Biochemist: The target is a nuclear transport factor 2 family protein from an Acidimicrobiia bacterium.

Target sequence: MNLDLATVTTSPANDSGASLNADDRAAIADLLYAYAWHLDRNEPEEVGEVFSEDASLDYGPEYPTIVGRREIVEAVARGQREIFSGCSHHISNVRISPAGDEEAAVTSYVYSWTQYRSGAPDGDMWGQYHCRVRRTDEGWRIAEMVLRVAGMKNFHRGSMHPIGRRP

Starting minibinder: DEDDVEFVSRFEVESDGKARELEIRITKNRTARVRLENPKDPSDVVEREIRIIKTDDKVELDEEDLEGLESVAKYVKDAVEIYYFGAVI

In silico complex, binder last:
Amino acid sequence: MNLDLATVTTSPANDSGASLNADDRAAIADLLYAYAWHLDRNEPEEVGEVFSEDASLDYGPEYPTIVGRREIVEAVARGQREIFSGCSHHISNVRISPAGDEEAAVTSYVYSWTQYRSGAPDGDMWGQYHCRVRRTDEGWRIAEMVLRVAGMKNFHRGSMHPIGRRP
Amino acid sequence: DEDDVEFVSRFEVESDGKARELEIRITKNRTARVRLENPKDPSDVVEREIRIIKTDDKVELDEEDLEGLESVAKYVKDAVEIYYFGAVI
Repeated sequence: MNLDLATVTTSPANDSGASLNADDRAAIADLLYAYAWHLDRNEPEEVGEVFSEDASLDYGPEYPTIVGRREIVEAVARGQREIFSGCSHHISNVRISPAGDEEAAVTSYVYSWTQYRSGAPDGDMWGQYHCRVRRTDEGWRIAEMVLRVAGMKNFHRGSMHPIGRRP
Repeated sequence: DEDDVEFVSRFEVESDGKARELEIRITKNRTARVRLENPKDPSDVVEREIRIIKTDDKVELDEEDLEGLESVAKYVKDAVEIYYFGAVI
């Protein structure tokens, strides 16, 4: 069952109907802020806490989707240990589209700066996180995250999911 | 062939005191096509197709394919590792 995250964001930004309350919206947005914060501090276990146990992370059409909180933590930890010597993630333009009482589609913009342990030139990436979030016994968690890219410099990814800019 | 390329990375590096352009193209066939060139001297170019050896938790480059690319092998390995295991940003 695939939710087309690209089409969910066409709803008006301010849908004040019987959707999520303000505390829910704040908690949902904080998932993305916490993700960026813990990534930048090299805290992989804490990065994992924003995801549900069965979450998926899709970083591009040429990469296997990472499935499971533990697998996501390991991927983050490996990247930080072996590839990245620094990073800074900046989350903005968060939009939340309710999908029933227990789920929502969430998009945000991200800008990231990345420093490589190898000494390769610093990377820049302008993109968006497209997420499905779900209420769990532990609170709101990211169940699916897809990275879509508008542009990059020295970021060593050639093929990425595009943001869907119309020609 | 360009149709089997799944990942491309291109950036400038310093090698032997010269600025060079490094291009890494990772293919569907578990190879990396690598070109290291000096834009100021067309004859100063190394091209290789490097076999990638992947296990469950590690990638390695076939060392026999790296002749002439030793100074940039670390960048190639980074790109290959990110391609197969993902870099969470």

Structural biologist: All structures and binding effects here come from computation, not measurement.

Biochemist: The starting design has no reliably placed contacts. What would you expect E81R, in the binder's helix, to do to binding?

Structural biologist: Probably strengthen it greatly. R81 lies against the target's I83, and removing a negative charge near the target's E82 may help. This mutant becomes the parent sequence.

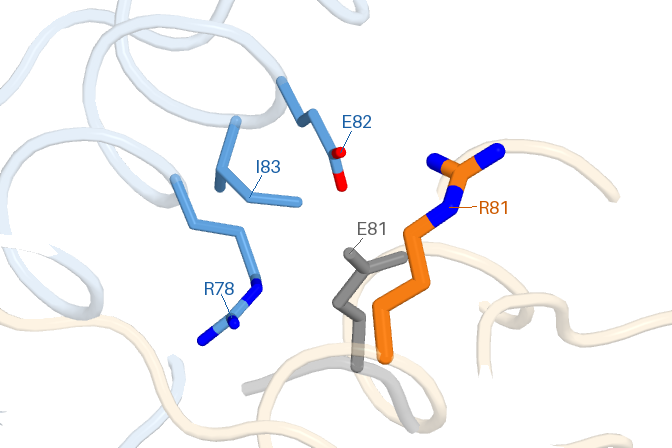
Binder edit E81R near target R78, E82 and I83, with the old side chain gray, the new one orange and target residues blue. In every panel, a dashed line is a polar contact in that particular model; the discussion ignores those that don't recur across predictions.

Biochemist: Next come F11L, R81F and V88I together. In the binder's first strand, F11 touches target Y116, A120 and N154 through H156. R81 meets target I83, and V88, in the terminal loop, meets target L57, Y59, A75 and V76. Is binding predicted to strengthen or weaken?

Structural biologist: To strengthen, and all three edits carry forward. L11 retains target N154 and H156, F81 spreads across target R78, E82 and I83, and I88 adds target I66. Broader nonpolar contact may help, though this mutant cannot apportion the credit.

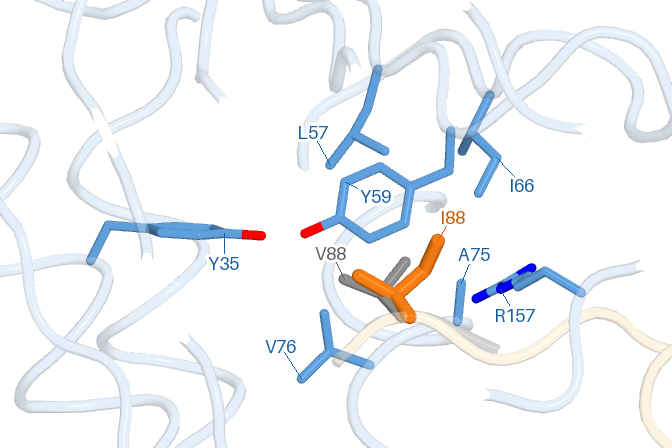
Binder edit V88I with target L57, Y59, I66, A75 and V76.

Biochemist: The binder's helical D78 contacts target I83 and H156 and hydrogen-bonds to S118. Summarise the consequence of D78N.

Structural biologist: Greatly reduced predicted binding, with no dependable placement of the binder. Asparagine is similar in size but neutral, so the carboxylate probably matters.

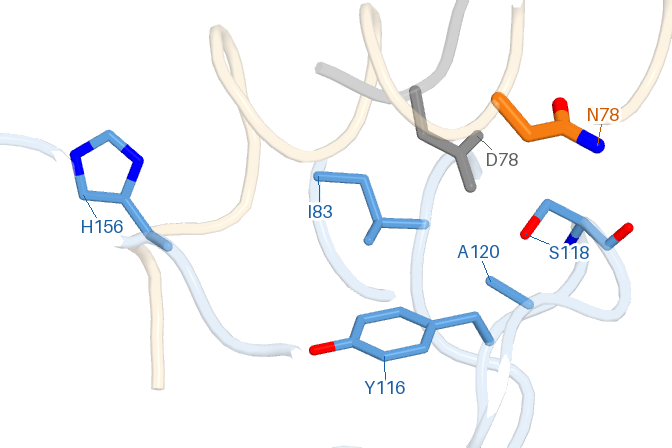
Binder edit D78N with target I83, S118 and H156.

Biochemist: The binder's I82, also helical, rests against target I83 and H156. Would predicted binding be weaker with I82M than with the parent sequence, or stronger?

Structural biologist: Weaker, most likely. Methionine keeps both partners, but binder D78 loses target H156, and binder F85 no longer rests against target R78. Isoleucine's shape may support its neighbours better.

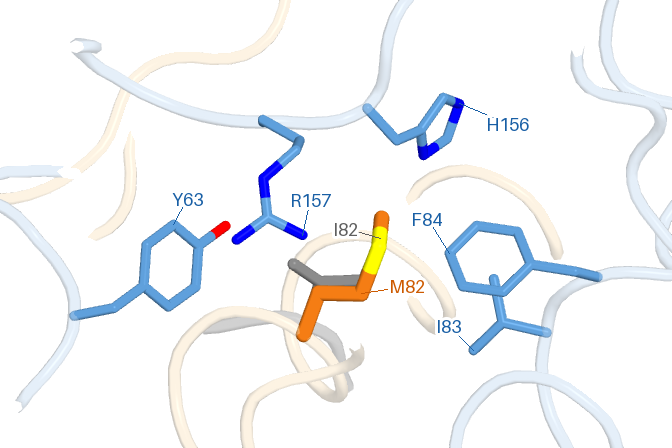
Binder edit I82M with target I83 and H156.

Biochemist: The binder's L11 touches target N154 and H156. Should I expect L11A to boost binding?

Structural biologist: No, expect a steep decline. Alanine scarcely reaches either, and binder V13 loses target P121. The strand seems to need a larger nonpolar anchor here.

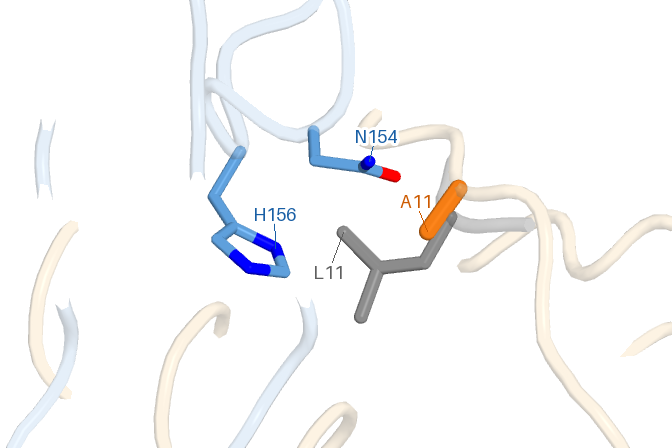
Binder edit L11A with target N154 and H156.

Biochemist: What would you expect from L11I, I82F and I88V together? L11 meets target N154 and H156, I82 meets target I83 and H156, and I88 occupies the target's hydrophobic patch around L57 and I66.

Structural biologist: A large drop in predicted binding, with no trustworthy arrangement of the complex. All three remain hydrophobic, which suggests shape matters, but no single edit can be blamed.

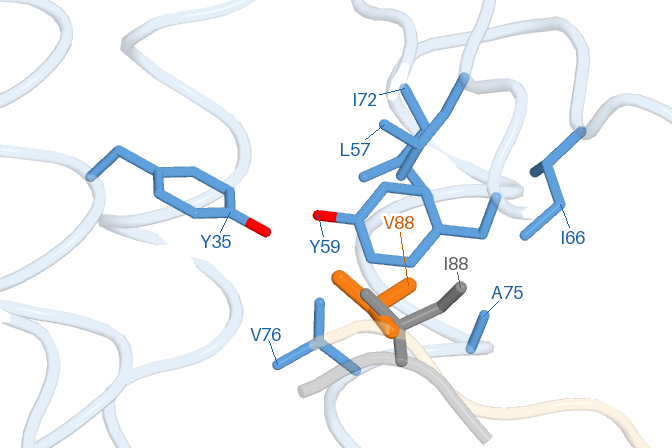
Binder edit I88V with target L57, Y59, I66, A75 and V76.

Biochemist: Is I88V alone, at that same patch, predicted to strengthen or weaken binding?

Structural biologist: Neither; predicted binding stays about the same, and the parent sequence keeps I88. Valine loses target I66 but holds L57, Y59, A75 and V76, which apparently suffices. That points to L11I, I82F or the combination for the previous collapse.

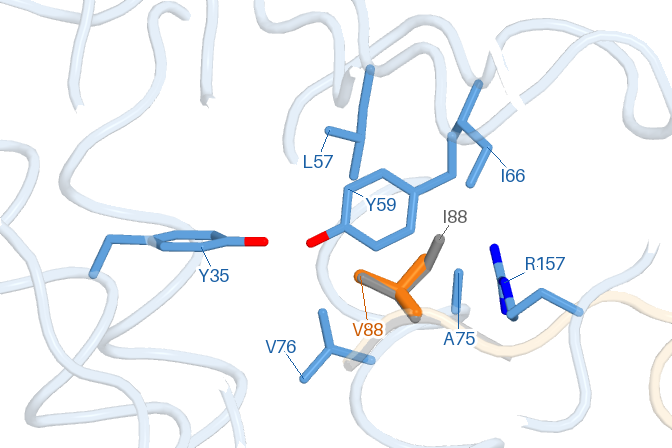
Binder edit I88V with target L57, Y59, I66, A75 and V76.

Biochemist: In the binder's loop, A87 touches target F84, and its backbone hydrogen-bonds to target R157. Summarise the effect of A87V.

Structural biologist: Enhanced predicted binding, so this becomes the parent sequence. Valine keeps those contacts and adds target R78 and G79. Binder G86 and I88 gain backbone hydrogen bonds to target R78 and A75, respectively, so the extra bulk probably settles the loop against the target's helix.

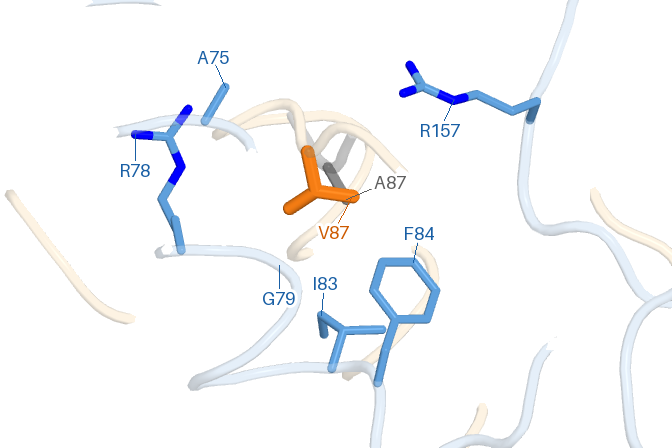
Binder edit A87V with target R78, G79, F84 and R157.

Biochemist: Back to the binder's I82, against target I83 and H156. Would predicted binding be weaker with I82V, or stronger?

Structural biologist: Weaker, most likely. The partners are unchanged, so the contacts don't explain it. With methionine also falling short, isoleucine may simply fill this space best.

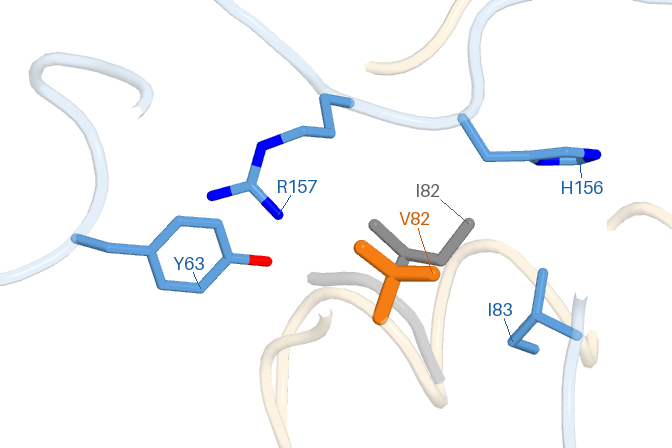
Binder edit I82V with target I83 and H156.

Biochemist: The binder's V87 lies against target R78, G79 and F84. Should I expect V87P to boost binding?

Structural biologist: No, expect a decline. Proline loses the contact with target R78, and binder F85 and G86 lose their backbone hydrogen bonds to that arginine. Proline's rigid ring may bend the loop unfavorably.

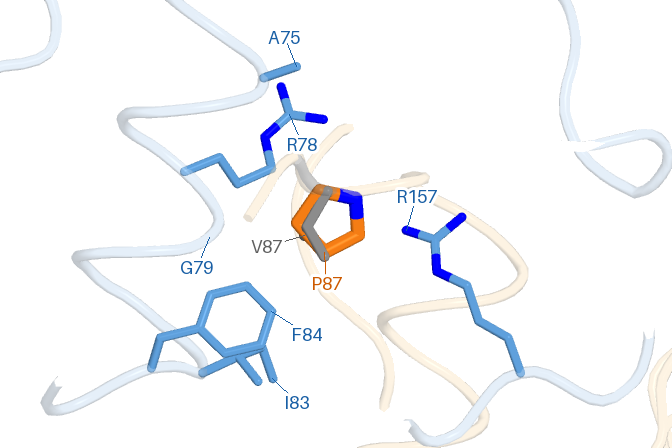
Binder edit V87P with target R78, G79 and F84.

Biochemist: The binder's F7, in the first strand, touches target H156, R157 and G158. What would you expect F7A to do?

Structural biologist: It is predicted to strengthen binding, and it joins the parent sequence. Alanine meets target E62 instead, binder V8 gains a backbone hydrogen bond to E62, and binder I89 reaches target H156, though binder S9 and L11 lose that histidine. Removing the ring may let the strand settle more comfortably.

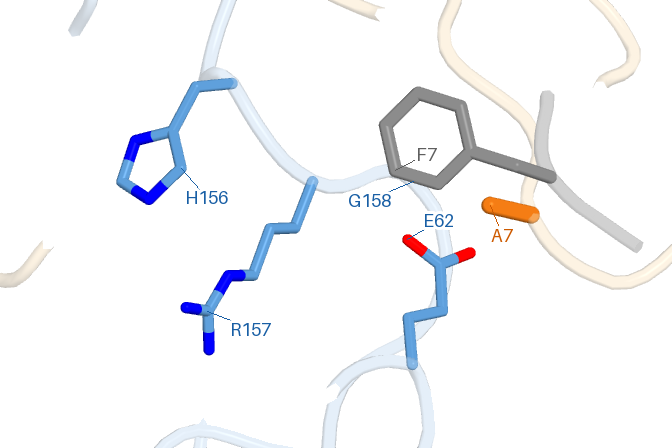
Binder edit F7A with target E62, H156, R157 and G158.

Biochemist: The binder's L11 now touches only target N154. Is L11E predicted to strengthen or weaken binding?

Structural biologist: To weaken it substantially. Glutamate hydrogen-bonds to target H156 but leaves N154, while binder V13 and Y75 lose target P121 and G119, respectively. A polar bond apparently cannot replace leucine's nonpolar bulk.

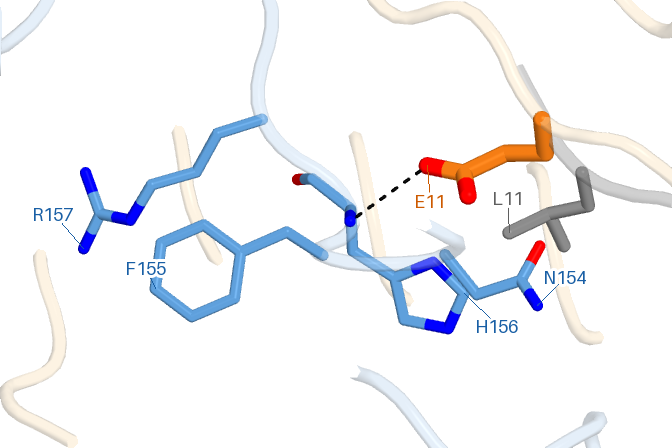
Binder edit L11E with target N154 and H156.

Biochemist: The binder's F81 covers target R78, E82 and I83. Summarise the consequence of F81R.

Structural biologist: Sharply reduced predicted binding. Arginine only grazes target E82 and I83, binder D78 loses target I83, and backbone hydrogen bonds from binder V8 and G86 disappear. Arginine improves on the original glutamate, but a flat ring seems to cover this surface much better.

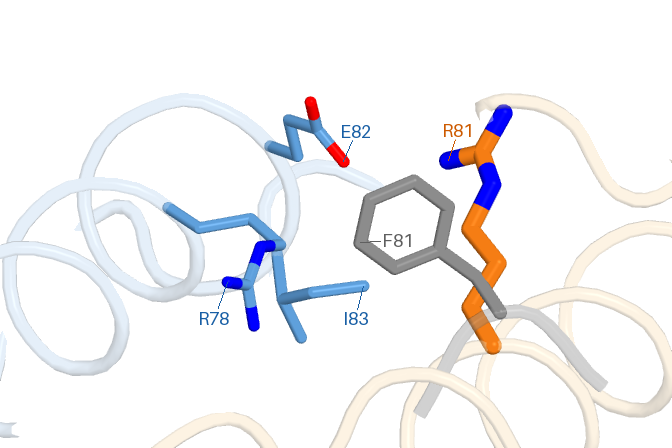
Binder edit F81R with target R78, E82 and I83.

Biochemist: Now A7K, Y75F and Y83W together. A7 touches target E62. In the binder's helix, Y75 lies along target S118, G119 and A120, while Y83 just brushes target E62 and Y63. Would predicted binding be weaker or stronger?

Structural biologist: Weaker, most likely. K7 keeps target E62 and hydrogen-bonds to the backbone of target H156, F75 keeps its partners, and W83 contacts target E62. However, binder V8 loses its bond to E62, and binder D78 and V87 lose target I83 and R78, respectively. Added bulk may shift the binder, but the edits cannot be separated.

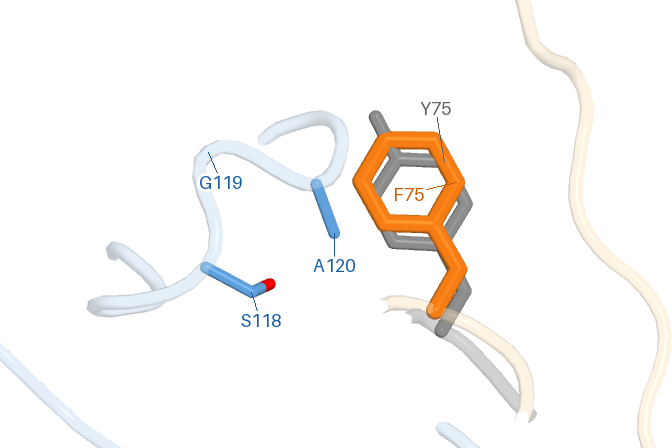
Binder edit Y75F with target S118, G119 and A120.

Biochemist: The binder's D78 touches target I83 and hydrogen-bonds to S118. Should I expect D78Y to boost binding?

Structural biologist: No, expect a large decline. Tyrosine touches both and bonds to the backbone of target E82, but the hydrogen bond to S118 goes. Binder residues 11 to 13 also lose their hold on target N154 and P121. Given the asparagine result, this site seems to want a short, negatively charged side chain.

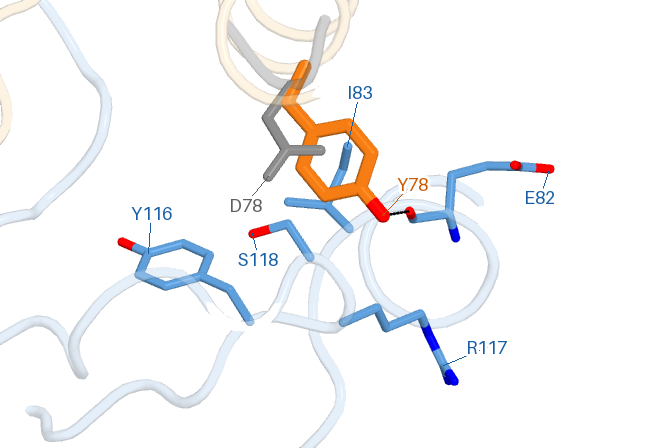
Binder edit D78Y with target E82, I83 and S118.

Biochemist: Which design comes out best overall?

Structural biologist: The one carrying F7A, F11L, E81F, A87V and V88I. It has a confidently modelled interface and is predicted to bind far better than the start.

Final sequence: DEDDVEAVSRLEVESDGKARELEIRITKNRTARVRLENPKDPSDVVEREIRIIKTDDKVELDEEDLEGLESVAKYVKDAVFIYYFGVII

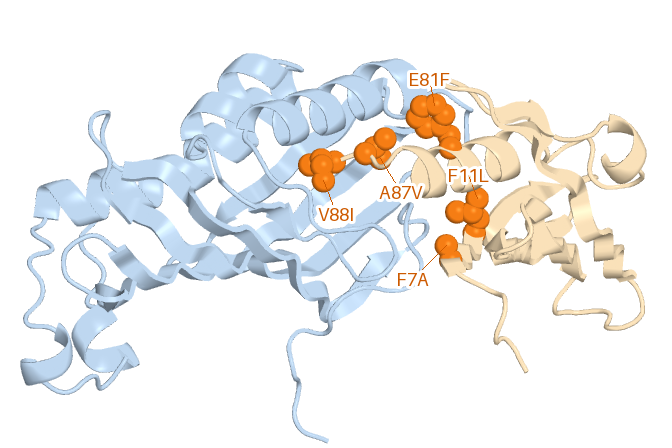
The final complex, with the target pale blue, the binder pale orange and side chains that differ from the start as orange spheres.

Biochemist: What does this target want from a binder?

Structural biologist: On the binder's helix, the predictions favor aspartate at 78 for target S118, phenylalanine at 81 across target R78, E82 and I83, and isoleucine at 82 against target I83 and H156. In the loop, they favor valine at 87 beside target G79 and F84, and isoleucine or valine at 88 in the hydrophobic patch. On the strand, they favor a small residue at 7 and leucine at 11 beside target N154.

They argue against asparagine or tyrosine at binder position 78, charge at 81, methionine or valine at 82, proline at 87, and alanine or glutamate at 11. A new hydrogen bond is no assurance of better predicted binding when neighbouring contacts are lost.